# Fitting a minibinder to a ribbon-helix-helix protein

How do you cover a greasy surface when charged side chains sit right beside it? Burying hydrocarbon is generally favorable, but taking water away from a charge is costly unless a partner replaces it. Our target, a ribbon-helix-helix domain-containing protein from Commensalibacter, poses that problem across its helices and neighboring loops.

Here is the target: MTNPYLQKRSLRLSGHQTSVALEQEFWKILEQIALQKQQSLTSFITHVDTHRPPDRPLSSALRLEALKSTSILTK

And here is our starting minibinder, 81 residues long: SELAREAEEAIRLLRSAPPDVPNPRLQRIALRAALRLIRAGEGELARRLIEAIVEFMDRGSEAARRLGLEVLEELERYRSQ

Folding the sequences together gives this model.
Amino acid sequence: MTNPYLQKRSLRLSGHQTSVALEQEFWKILEQIALQKQQSLTSFITHVDTHRPPDRPLSSALRLEALKSTSILTK
Amino acid sequence: SELAREAEEAIRLLRSAPPDVPNPRLQRIALRAALRLIRAGEGELARRLIEAIVEFMDRGSEAARRLGLEVLEELERYRSQ
């Protein structure tokens, strides 16, 4: 059975081709964050990848960034 | 406080629940706690709960990812009001 909510993107991060699968809603928010920071999406994701704790997968770190952005705006 | 106890219970359940089984009760508990914490201005506790939700999604199957997606959708609906 397919998972229709996950969208996979192939990204070049720090010289490596990396595949990231996230729900479209998360992709939309990450694109908005990158735009607000005047960065490409790839540049923003590279930054998250470099600074995440070693025990946190990249997709998890990206979901966390998206959710934190949403909760901060409702302060 | 009662809200803090609710939040800690939600975090405990997220850390202990099997992530590969649909869990509508856990979804309702996590979402309710998150919205109440945000409404109350409990930003630090809300952040801790959100981190637990993300960790649950990270351990899990489609069911755990669906929980996180529905939390995001409800938080965005709340923000748009």

However plausible they look, the structures and binding effects that follow are computed, not measured.

At the outset, the binder's helix 3 lies against target Ser60, Arg63, Leu64 and Leu67, while helix 4 reaches target Glu23, Glu25, Phe26, Ile29 and the N-terminal loop. Each round alters the best design so far, which we call the reference, and is judged against it.

## Round 1: L72F

The modeled complex suggests that L72F, versus the starting reference, greatly tightens binding. The binder's Leu72 touches target Phe26, Ile29 and Leu67; phenylalanine keeps Phe26 and Leu67 and trades Ile29 for the target's Ile72. The larger ring plausibly fills this nonpolar patch better. Contacts shift elsewhere too, including a new salt bridge from binder Glu51 to target Arg56. We keep L72F.

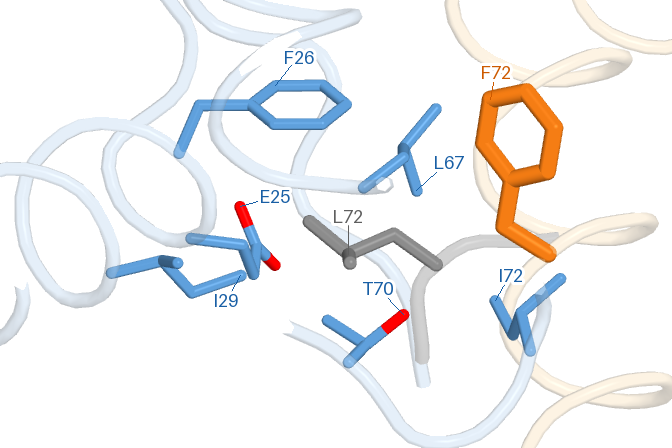
L72F near target Phe26, Ile29, Leu67 and Ile72, with the old side chain gray, the new one orange and target residues blue. The close-ups each come from a single predicted structure, whose polar contacts are dashed; the discussion ignores those that don't recur across predictions.

## Round 2: R79T

If R79T goes ahead, the reference is predicted to be outperformed by a wide margin. The binder's Arg79 hydrogen-bonds to the backbone of target Ser71 and Lys75. Threonine bonds to target Ser71 and the Ile72 backbone, and uses its own backbone to engage target Lys75. A short side chain may secure this stretch while giving up less freedom of motion. We carry R79T forward.

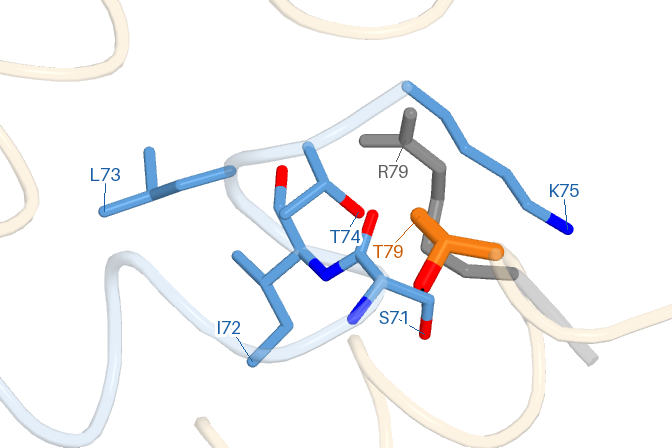
R79T beside the target segment from Ser71 to Lys75.

## Round 3: D58V/R65K/L75I

Introduced into this binder, D58V/R65K/L75I is a large predicted setback. In the reference, binder Asp58 and Arg65 form salt bridges with target Arg63 and Glu23, respectively, and binder Leu75 rests on target Ile72. Valine removes a charge, lysine changes a charge's geometry, and isoleucine branches nearer the backbone. The variant cannot be placed reliably, and we cannot single out a culprit.

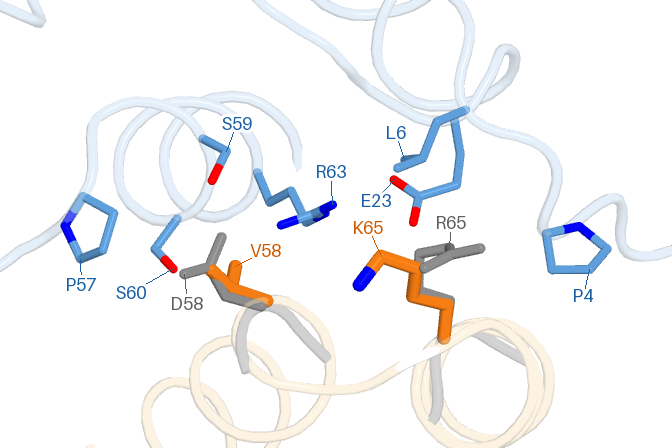
R65K and D58V, laid onto the reference pose, near target Glu23, Ser59 and Arg63.

## Round 4: E76V

If E76V is made, the binder is expected to bind worse. The binder's Glu76 leans on target Ile72; valine keeps that contact and adds target Thr70. Meanwhile, binder Glu73 loses its hydrogen bond to the backbone of target Met1. These contacts do not clearly explain the decline, and the reference stands.

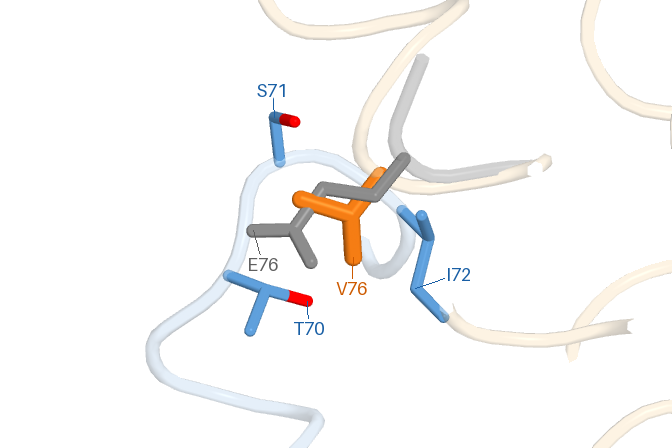
E76V beside target Thr70, Ser71 and Ile72.

## Round 5: V54A/R66G/E70D

Modeling suggests that V54A/R66G/E70D loosens binding sharply. In the reference, binder Val54 nestles among target Ser60, Arg63 and Leu64, while binder Arg66 and Glu70 meet target Pro4 and Thr2. No dependable arrangement emerges for the variant. Shorter side chains could leave gaps, and glycine could destabilize helix 4, but we cannot separate these effects.

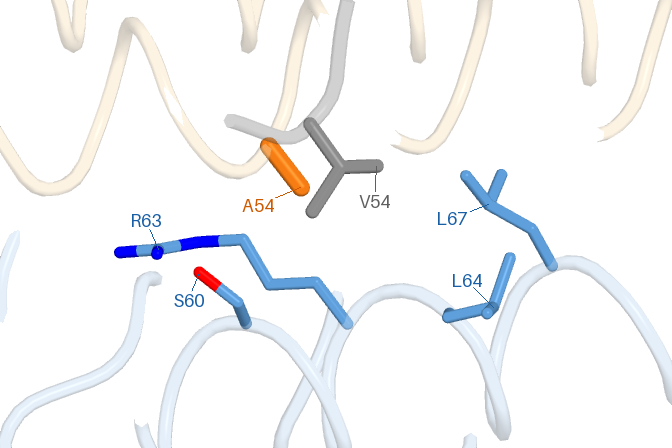
V54A among target Ser60, Arg63, Leu64 and Leu67.

## Round 6: E55D

If E55D goes ahead, the reference remains by far the better predicted binder. The binder's Glu55 only grazes target Arg56 and Ser60, whereas aspartate forms a salt bridge with Arg56. That looks like a gain, so the contacts leave the result unexplained. Notice that an attractive new pair does not guarantee a better design.

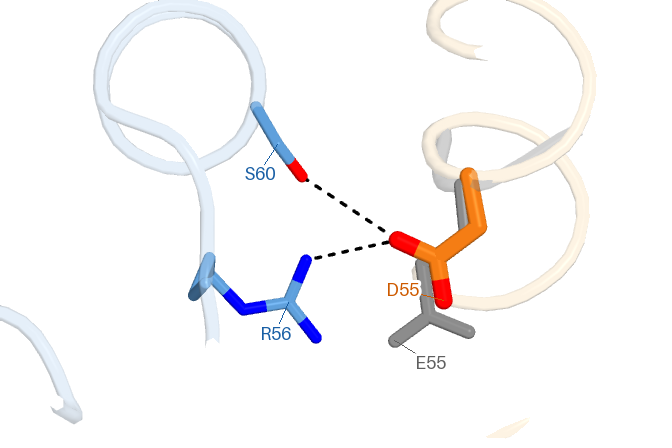
E55D next to target Arg56 and Ser60.

## Round 7: E51W

In this binder, E51W is computed to be a major setback. The binder's Glu51 pairs with target Arg56 and touches target Leu64. Tryptophan lies against both and adds target Ser60, but cannot make the salt bridge. Binder Phe72 also loses touch with target Ile72. Extra surface apparently fails to repay the lost charge pairing.

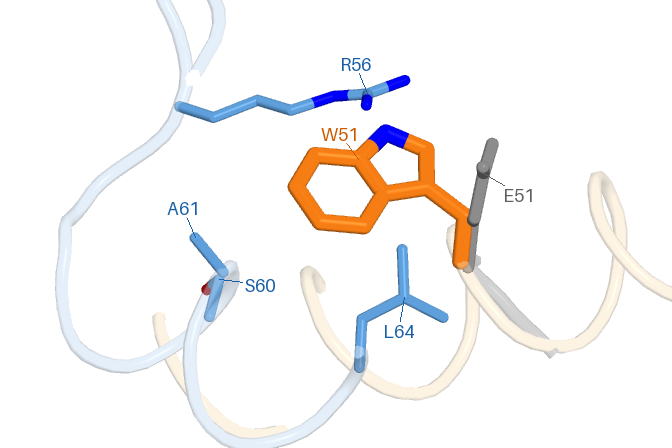
E51W with target Arg56, Ser60, Ala61 and Leu64.

## Round 8: V54W/E55Y/E76T

If we make V54W/E55Y/E76T, predicted binding is much worse. The binder's Val54 already sits against target Ser60, Arg63 and Leu64, so bulky rings at 54 and 55 may crowd that helix. Threonine also replaces binder Glu76, which meets target Ile72. With the variant's position uncertain, crowding is only a hypothesis.

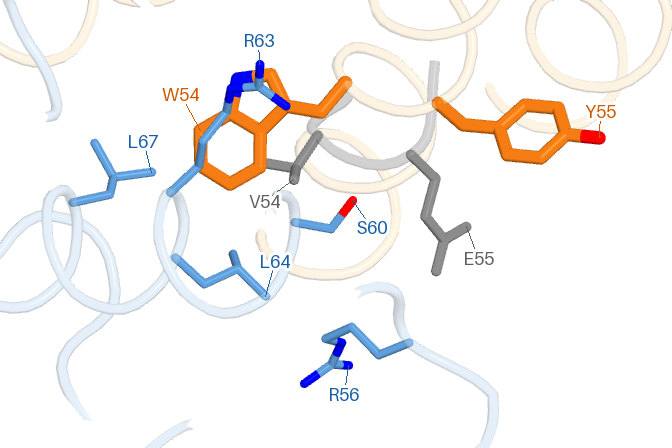
V54W and E55Y near target Arg56, Ser60, Arg63 and Leu64.

## Round 9: M57E

The calculation suggests that M57E greatly weakens binding. The binder's Met57 lies against target Arg63, so you might expect glutamate to offer a salt bridge. Instead, no convincing complex forms. Perhaps this spot, near target Phe26, is too sheltered for a carboxylate to give up its water.

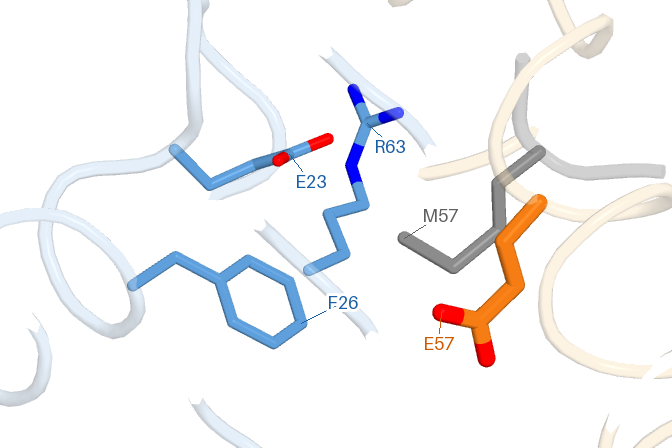
M57E, overlaid on the reference pose, with target Glu23, Phe26 and Arg63.

## Round 10: L75F

Should L75F go ahead, the reference is expected to stay much the stronger binder. The binder's Leu75 contacts target Ile72, and the variant has no trustworthy placement. Both side chains are nonpolar, so the trouble may be the ring's size or shape. Our reference is still L72F/R79T.

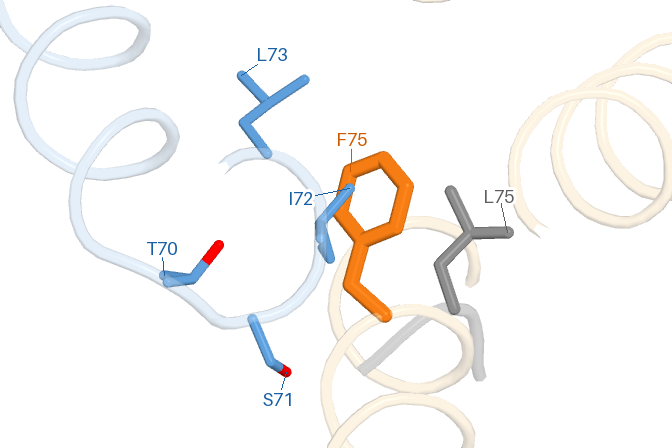
L75F, laid onto the reference pose, beside target Thr70, Ser71, Ile72 and Leu73.

## Round 11: I50F/E76V/T79F

Introduced together, I50F/E76V/T79F is a predicted improvement. Binder position 50 moves from target Leu73 to Leu67 and Lys68, and position 76 from target Ile72 to Ile29. Position 79 gives up its hydrogen bonds and rests a ring on target Thr74. Binder Met57 also gains contact with target Phe26.

Remember that E76V alone fares worse. Here valine has a different partner, which suggests that its value depends on its neighbors. We cannot credit any single change, and all three enter the reference.

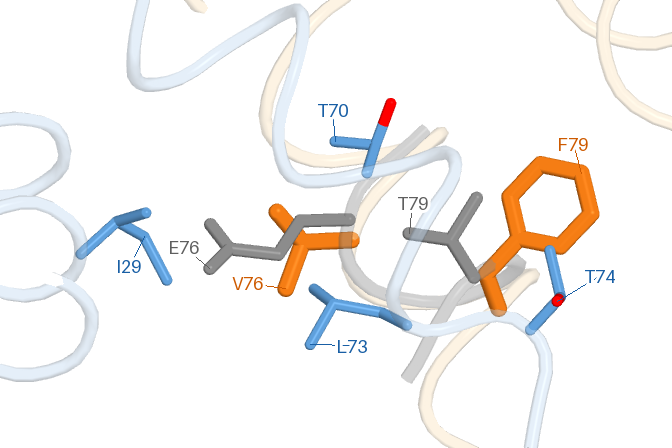
T79F and E76V near target Ile29, Thr70, Leu73 and Thr74, with the old binder laid onto the new pose.

## Round 12: R66L/L69Y/F72R

With R66L/L69Y/F72R, the binder is predicted to bind far worse. In the reference, binder Arg66 hydrogen-bonds to the backbone of target Thr2, binder Leu69 spans target Pro4 and Phe26, and binder Phe72 sits among target Phe26, Ile29 and Leu67. The variant's binding mode is unresolved. Putting a charge in that greasy patch is a plausible cost, though the other changes may contribute.

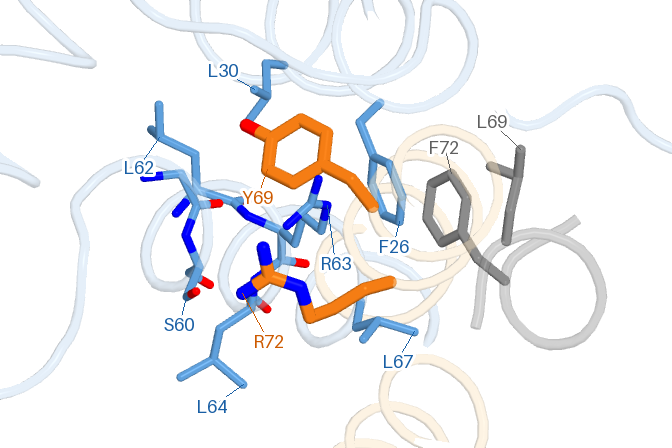
F72R and L69Y, overlaid on the reference pose, with target residues including Phe26, Leu30, Arg63 and Leu67.

## Round 13: R65M

The modeled complex suggests that R65M loosens binding substantially. The binder's Arg65 touches target Leu6 and forms a salt bridge with target Glu23. Methionine retains only Leu6, and neighboring binder Arg66 lets go of target Thr2 and Pro4. The charge pair may help hold this part of helix 4 against the target.

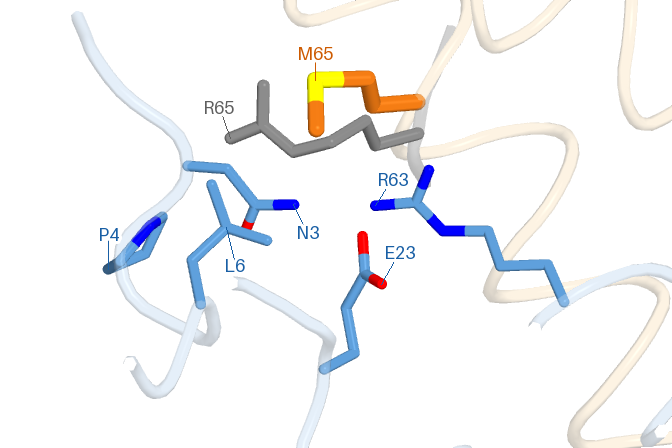
R65M near target Pro4, Leu6 and Glu23.

## Round 14: R65Y

If R65Y goes ahead, the reference keeps a large lead in predicted binding. Tyrosine touches target Asn3 in place of Leu6 and Glu23, and binder Asp58 loses its salt bridge to target Arg63. Both a flexible and an aromatic neutral residue fall short here, which points toward a need for arginine's charge and reach.

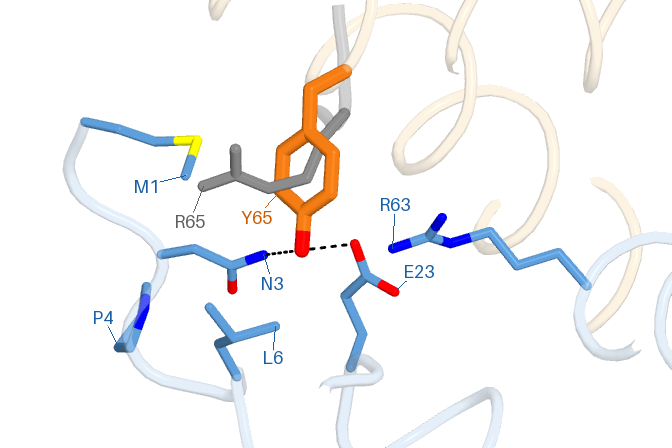
R65Y with target Asn3, Leu6, Glu23 and Arg63.

## Round 15: V76Q

Introduced into this binder, V76Q is a setback for modeled binding. Valine and glutamine both touch target Ile29, so the contacts alone give no explanation. In this arrangement, a compact nonpolar side chain may simply suit isoleucine better than an amide does.

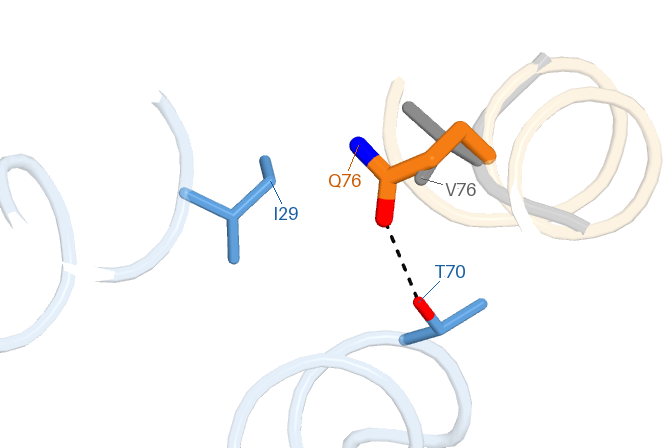
V76Q beside target Ile29 and Thr70.

## Round 16: I53R

If I53R is made, we expect far poorer binding. The binder's Ile53 only brushes target Leu67, yet the arginine variant finds no well-defined fit. A long, charged side chain might disturb either the binder's own packing or the nonpolar surface opposite. Light contact does not mean that a position is free to vary.

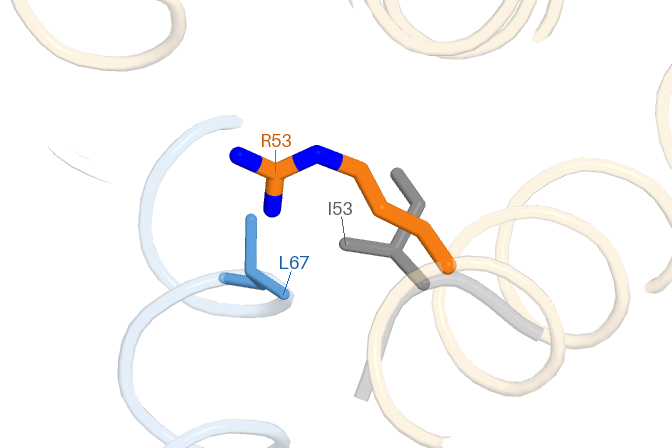
I53R, laid onto the reference pose, near target Leu67.

## Round 17: L69K

The modeled complex suggests that L69K loosens binding. The binder's Leu69 touches target Thr2, Pro4, Glu23, Glu25 and Phe26. Lysine keeps only the glutamates, forming a salt bridge with neither, and binder Arg65 loses its own bridge to target Glu23. Despite the nearby acids, this position seems better used for nonpolar packing, and we retain leucine.

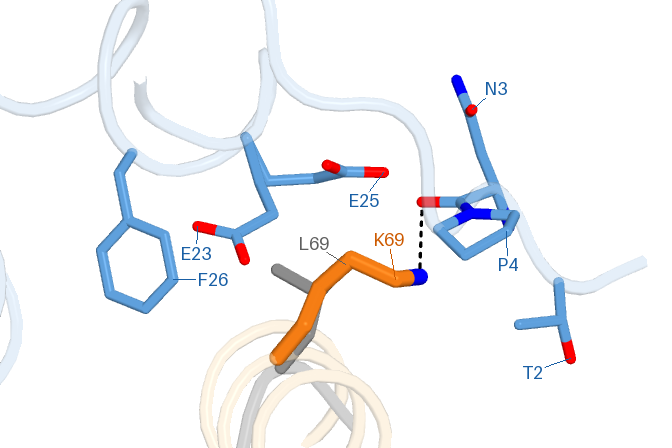
L69K among target Thr2, Pro4, Glu23, Glu25 and Phe26.

## What this target wants

The best design overall comes from round 11. It carries I50F/L72F/E76V/R79F relative to the start and is predicted to bind far better, with a confidently modeled interface.

Here is its sequence: SELAREAEEAIRLLRSAPPDVPNPRLQRIALRAALRLIRAGEGELARRLFEAIVEFMDRGSEAARRLGLEVFEELVRYFSQ

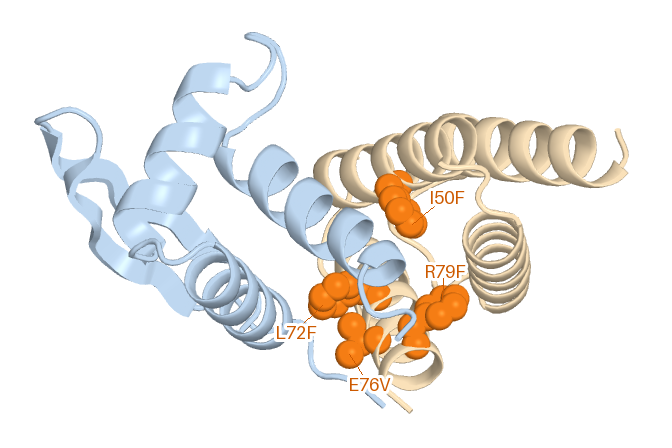
The whole final complex, with the target pale blue, the binder pale orange and side chains that differ from the start as orange spheres.

The predictions favor a nonpolar center. Binder Phe72 has the clearest support, covering target Phe26, Ile29 and Leu67, with binder Met57 and Leu69 also meeting that phenylalanine. Around them, the binder does best with isoleucine at 53 and leucine at 75. Its Phe50, Val76 and Phe79 are favored as a set, while the case for Val54 rests only on combined changes.

Around that center, the predictions favor matched charges: binder Glu51 with target Arg56, binder Arg65 with target Glu23 and, though never tested alone, binder Asp58 with target Arg63.

They argue against charges at binder positions 53, 57 and 69, a ring at 75, shortening Glu55 to aspartate, and trading the salt bridges for neutral bulk. So, to return to our opening problem, the favored binder covers the greasy surface with side chains that fit and keeps partners for the charges around it.